Refining a minibinder against a ferric uptake regulation protein

The target was a ferric uptake regulation protein from an unclassified member of the candidate division Zixibacteria, possibly a single domain of it. Proteins of this family are metal-sensing regulators of bacterial transcription. The binding site lay mainly on the helices and loops near its N-terminus.

Target sequence: MHKTLGTFAKYLKAQKLKFTKERGAVLQEMFLHRGHLEAEDLLYSLRRKKKGASRATVYRTLELLMDSGIVRKVDLGHGHSHYELVLDHPHHEHMVCVNCGKVLEFSDKKIEMALKRLCKKSRFEHTSHHFQVFGYCDKCRRTKTQEE

Starting binder, 81 residues: DLFRSLYDVVYVRRIMLERALFMLEHNLNETEEDLENGEISRAEAIRRARRAVRDYIADVEDAIDDFRRRLRRTFEEAERQ

Backbone model:
Amino acid sequence: MHKTLGTFAKYLKAQKLKFTKERGAVLQEMFLHRGHLEAEDLLYSLRRKKKGASRATVYRTLELLMDSGIVRKVDLGHGHSHYELVLDHPHHEHMVCVNCGKVLEFSDKKIEMALKRLCKKSRFEHTSHHFQVFGYCDKCRRTKTQEE
Amino acid sequence: DLFRSLYDVVYVRRIMLERALFMLEHNLNETEEDLENGEISRAEAIRRARRAVRDYIADVEDAIDDFRRRLRRTFEEAERQ
């Protein structure tokens, strides 16, 4: 976390912006949620802790974090977006439950090797990748089966 | 299960304390630079330094309170199972 705070402080200084308590609190919440969460969950969490960040401040801080390369936005479909830390959260793929919205993270070396092989075969120099699996979690799968 | 939960609580404490210390050091360094550049008076630099230290102490106290609450919750949950 210290490196990421230093990177953000340097970026803010270059933009002639202050590293406010509110901006630090947003970044702290990202780390507390293991580097990923929706903006509305972030807002809710900050309000509970009386760290009083406005909706505008939270979204602006997320924009600054994205512009600095510290955070990336991930589209999970259905109009929902996820924000994740790039530096402290290595590539994790997502399984998304289409019924309840539960997100399961996974990483698999065989998938990583397959992607590298496909890129090499096509003479494509990849820098990153991201993909999602959509379906039903165990709870929703059992409920869906019973209703059908 | 118990120990995984305890390690998560320790992780949260580490994150909160790391930010608190970083912000203290950052704010003191910015104040020193502004003083050396002639942008603020010595009296203003002292006021800013006192505020930075006060904010740090409050952040550490918040971290300890959060740690205590999470530990209590963790042990209570473990005792129910």

All structures, and all verdicts on whether a change helped or hurt binding, were computed rather than measured. Each design was made from the best one so far, the incumbent, and compared with it.

At the start, the binder's first helix lay across a largely nonpolar surface that included target M1, L5, F19, F31 and L32. Lysines and an arginine bordered this surface, and acidic residues from the binder's first and second helices formed salt bridges with several of them.

Y11R in the binder was expected to raise affinity for the target. The tyrosine, in the first helix, had rested against target R34 and hydrogen bonded to the backbone of F31. Arginine kept these contacts and also bonded to the backbone of L32. A guanidinium group is well suited to donating hydrogen bonds to carbonyls, which may have outweighed both the like charge of R34 and the loss of a salt bridge between binder D55 and target K21. This design became the incumbent.

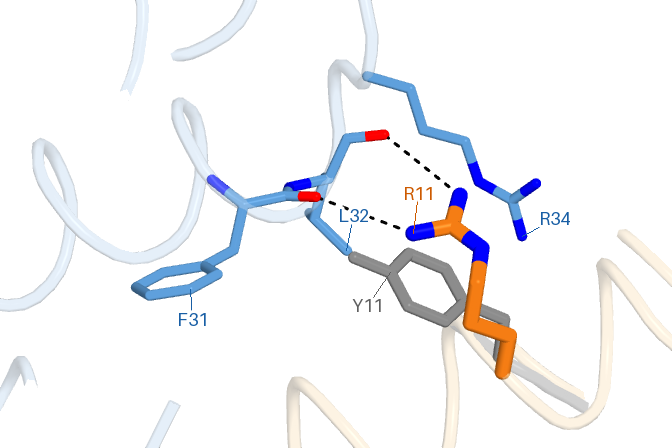
Y11R beside target F31, L32 and R34, with the old side chain in gray, the new one in orange and target residues in blue. In every panel, a dashed line is a polar contact in that particular model; the text follows the consensus of the predictions, so the two can differ.

Given E25R, the model expected diminished binding. Glutamate and arginine alike only grazed target H2 from the first helix, so the contacts did not explain the decline. Reversing a charge near a lysine-rich site may have been unfavorable even without close contact. The change was dropped.

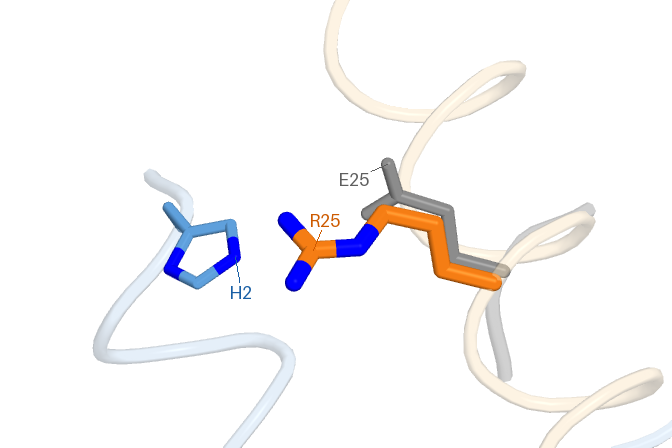
E25R near target H2.

The binder was next altered by V9A, R13L and E18T, and its predicted grip on the target tightened. Positions 9 and 13 of the first helix had no lasting target contact before or after. Threonine at 18 still lay against target M1 and H2 but lacked the glutamate's hydrogen bond to the H2 backbone, while binder F22 gained contact with target A9. The helix may have settled more snugly, though no single change could be credited. All three entered the incumbent.

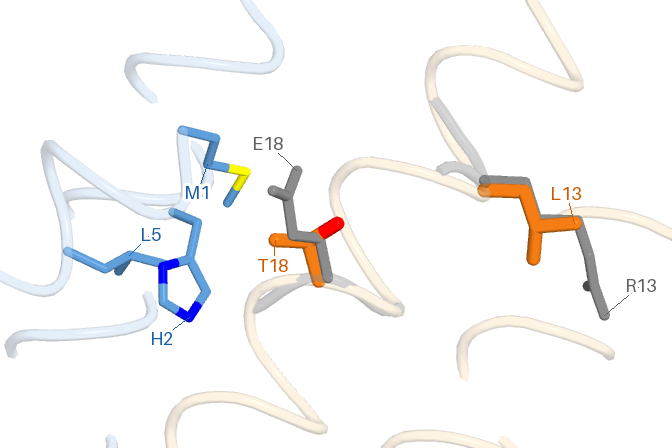
E18T and R13L, with target M1, H2 and L5.

Predicted affinity after R73Q was essentially unchanged. Neither side chain at this second-helix position made steady contact with the target, which probably left the charge little to influence. The incumbent stayed.

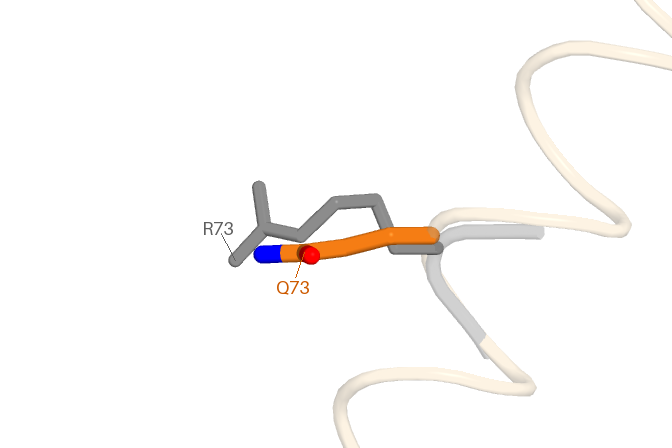
R73Q, with no target residue close enough to be drawn.

A design combining R19Q, F22M and M23F, all in the first helix, was predicted to bind far less strongly than the incumbent. Glutamine at 19 traded a hydrogen bond to target Q28 for one to the G24 backbone and added contact with L5. Phenylalanine at 23 extended from target F19 to T20 and K21. Methionine at 22, however, reached only H2 and L5, where the aromatic ring had also covered G6, A9 and F19. That lost coverage was a plausible cause, but the changes were not separated, and all were discarded.

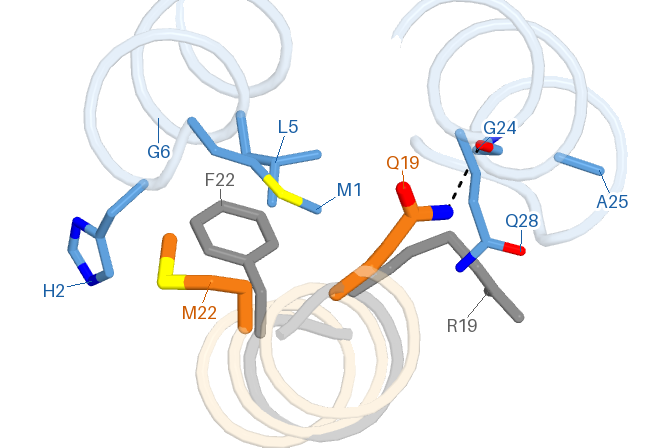
R19Q and F22M, with target residues including H2, L5, G6, G24 and Q28.

With S5K made, the binder was expected to hold the target about as tightly as the incumbent did. Serine and lysine both stayed clear of the target at this early position in the first helix, and the change was not adopted.

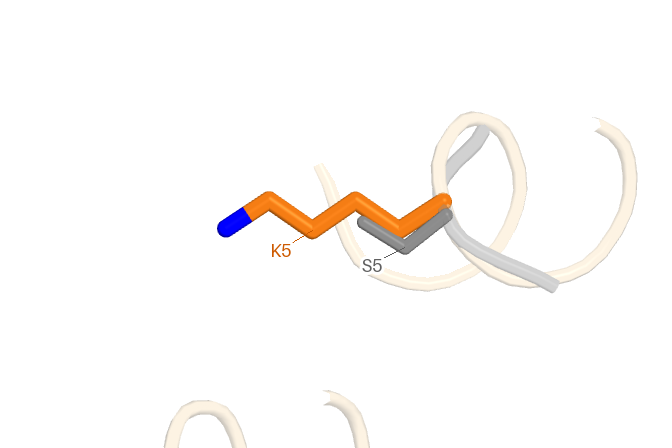
S5K, with no target residue near enough to be shown.

N27K was expected to lower affinity sharply. The asparagine, in the first helix, had only brushed target F19, yet the lysine design could not be placed on the target with confidence. A long, positive side chain may have been unwelcome near target K21, but without a reliable structure this remained a guess. Asparagine was retained.

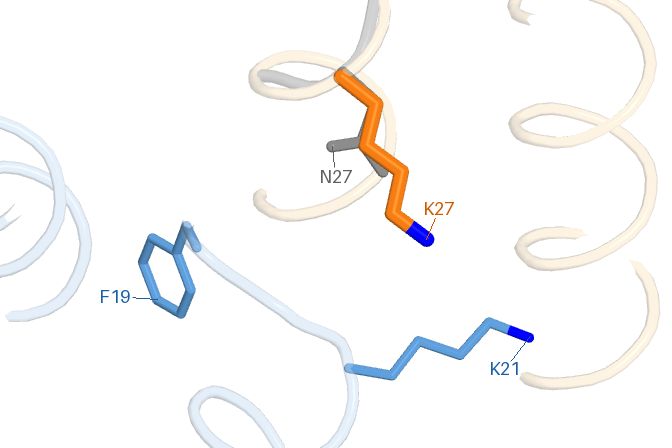
N27K laid onto the earlier design's pose, near target F19 and K21.

For M23V, the model anticipated greatly diminished binding. Methionine had reached from the first helix to lie against target F19, whereas the shorter valine hardly met the ring. Nonpolar character alone was apparently insufficient, and the position seemed to need reach as well. Methionine stayed.

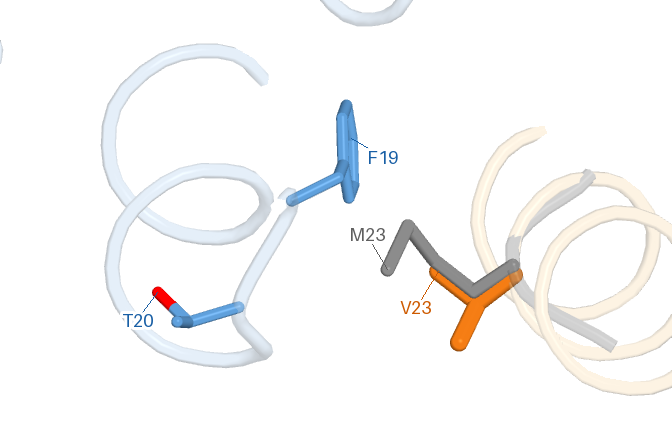
M23V beside target F19 and T20.

Three first-helix changes, D8N, R11M and E30M, were then made together, and the modelled grip loosened greatly. No trustworthy bound arrangement emerged. The original side chains had supplied salt bridges from binder D8 to target R34 and from binder E30 to target K13, along with the bonds from binder R11 to the F31 and L32 backbone. Removing these polar anchors at once probably cost too much, although their separate shares were unknown. The design was set aside.

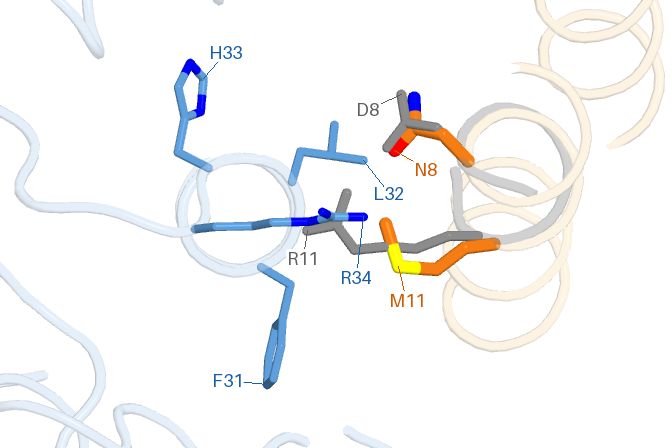
R11M and D8N laid onto the earlier design's pose, near target F31, L32, H33 and R34.

After R19V, predicted affinity improved. Arginine, midway along the first helix, had lain against target G24 and Q28 and hydrogen bonded to Q28. Valine gave up that bond and the G24 contact but stayed against Q28 and now met F31. A compact nonpolar group beside an aromatic ring appeared to be worth more than a hydrogen bond from a long, charged chain. This design became the incumbent.

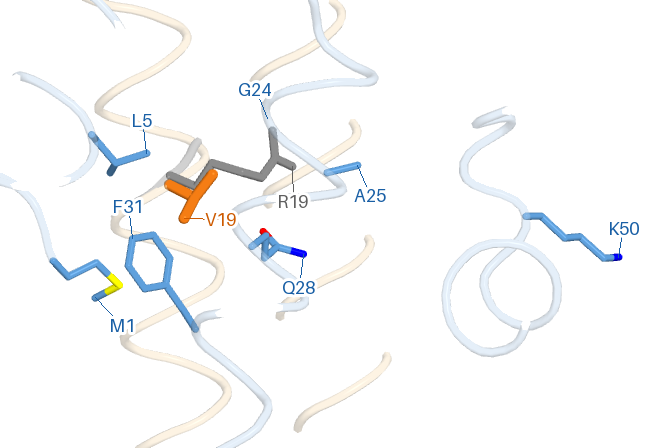
R19V among target residues including G24, Q28 and F31.

The V19H design was predicted to bind less strongly than the incumbent. Histidine touched target G24 and Q28, much as arginine had, and lost the contact with F31. This supported the inference that valine's advantage lay in its fit against F31, and valine was kept.

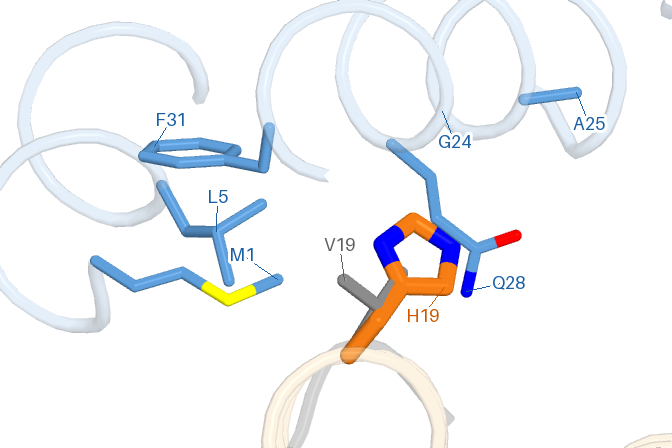
V19H among target residues including G24, Q28 and F31.

Once I15L was made, the binder was expected to hold the target more loosely than the incumbent did. Both isomers sat against target M1, F31 and L32. Elsewhere, binder D59 gained a salt bridge to target K51, but binder R11 lost its hydrogen bond to the L32 backbone. The different branching may have nudged the first helix out of its preferred position. Isoleucine remained.

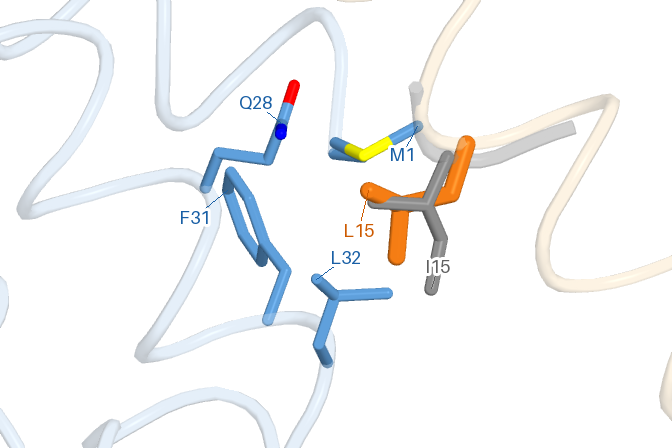
I15L against target M1, Q28, F31 and L32.

D8E was expected to leave affinity about intact. In this incumbent the first-helix aspartate only skimmed target R34, and the longer glutamate formed a salt bridge with it. Exposed ion pairs compete with water and often contribute little, which might account for the absence of a gain. The change was not carried forward.

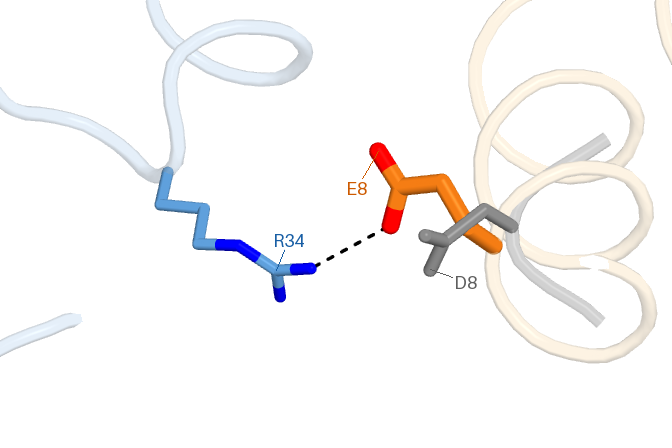
D8E beside target R34.

Given D62Y, the model expected binding to be largely unaltered. The second-helix aspartate had formed a salt bridge with target K51, while tyrosine leaned on target K49 instead. Binder D59 took up a bridge to K51, perhaps compensating. The incumbent stood.

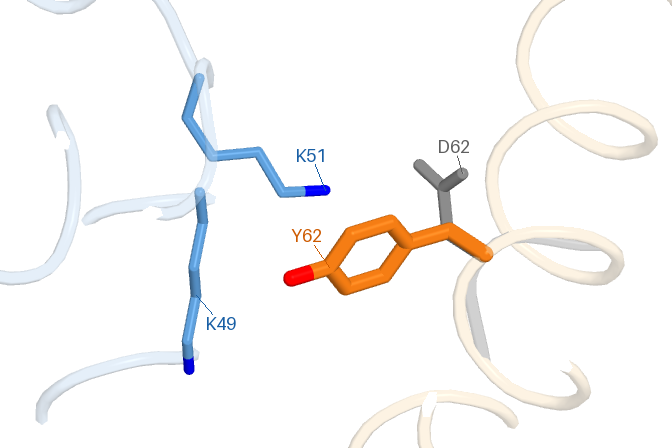
D62Y near target K49 and K51.

The first helix was then altered by V12A, M16W and N27H, and the predicted grip stayed much as it was. Alanine at 12 gave up most of valine's contact with target L32. Tryptophan at 16 spread over target Q28, L32, K49 and K51, where methionine had just grazed Q28, and histidine at 27 hydrogen bonded to the backbone of target F19. Meanwhile, binder E30 lost its bridge to target K13, and binder R70 approached the like-charged target K49. Gains and losses may have cancelled, and none of the changes was kept.

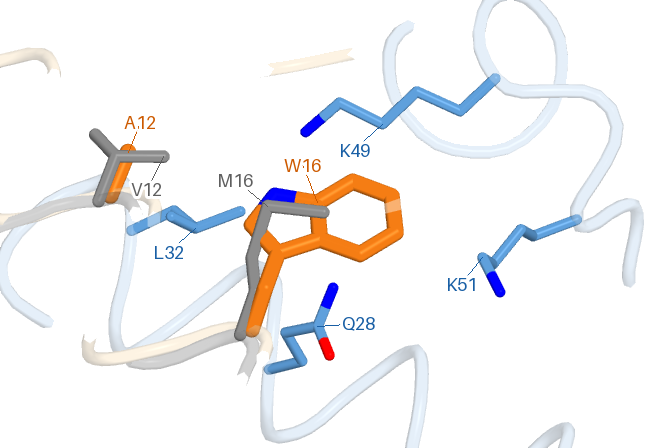
M16W and V12A, with target Q28, L32, K49 and K51.

Predicted affinity after F22A was greatly reduced. The phenylalanine had spanned target H2, L5, G6, A9 and F19, whereas alanine touched only L5. Binder M16 and V19 picked up contacts, but R11 lost its bond to the target L32 backbone and E30 its bridge to target K13. Target G6 has no side chain and A9 a very small one, so they probably leave a hollow that a broad ring fills well. The earlier design containing F22M fitted this reading. Phenylalanine was retained.

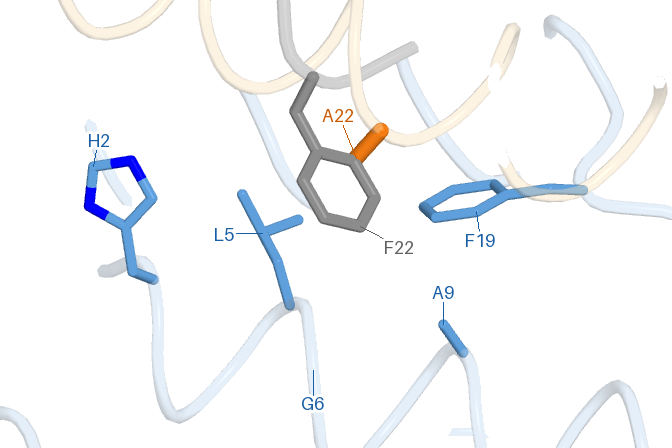
F22A facing target H2, L5, G6, A9 and F19.

The best design overall carried V9A, Y11R, R13L, E18T and R19V. It was predicted to bind far better than the starting binder, and its interface was modelled with confidence.

Final binder: DLFRSLYDAVRVLRIMLTVALFMLEHNLNETEEDLENGEISRAEAIRRARRAVRDYIADVEDAIDDFRRRLRRTFEEAERQ

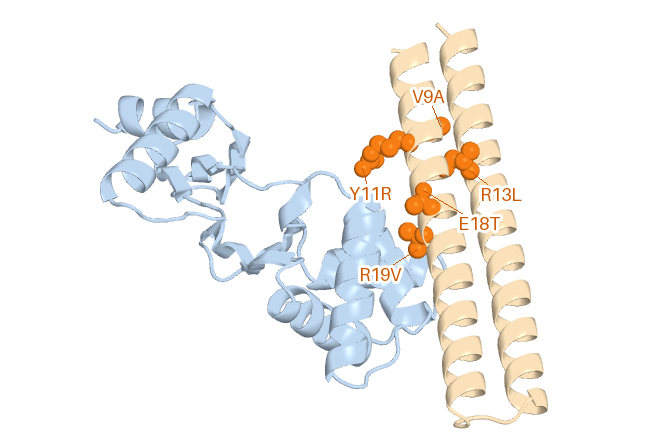
The final complex, with the target in pale blue, the binder in pale orange and side chains that differ from the start as orange spheres.

For this target, the predictions favored a first helix with closely fitted nonpolar side chains. They preferred phenylalanine at binder position 22 over the patch around target G6 and A9, methionine at 23 to reach target F19, isoleucine at 15 against target M1, F31 and L32, and compact valine at 19 beside target F31. Arginine at 11 was favored, probably as a hydrogen bond donor to the target backbone around L32. At the rim, binder E30 and E33 paired with target K13, binder D55 with target K21 and binder D62 with target K51, although gaining or exchanging a salt bridge made little difference in the designs at positions 8 and 62.

The predictions argued against shrinking position 22 or 23, using leucine at 15 or histidine at 19, placing positive charge at 25 or 27, and removing several polar anchors together. Single changes away from the interface, at 5 and 73, offered no predicted benefit.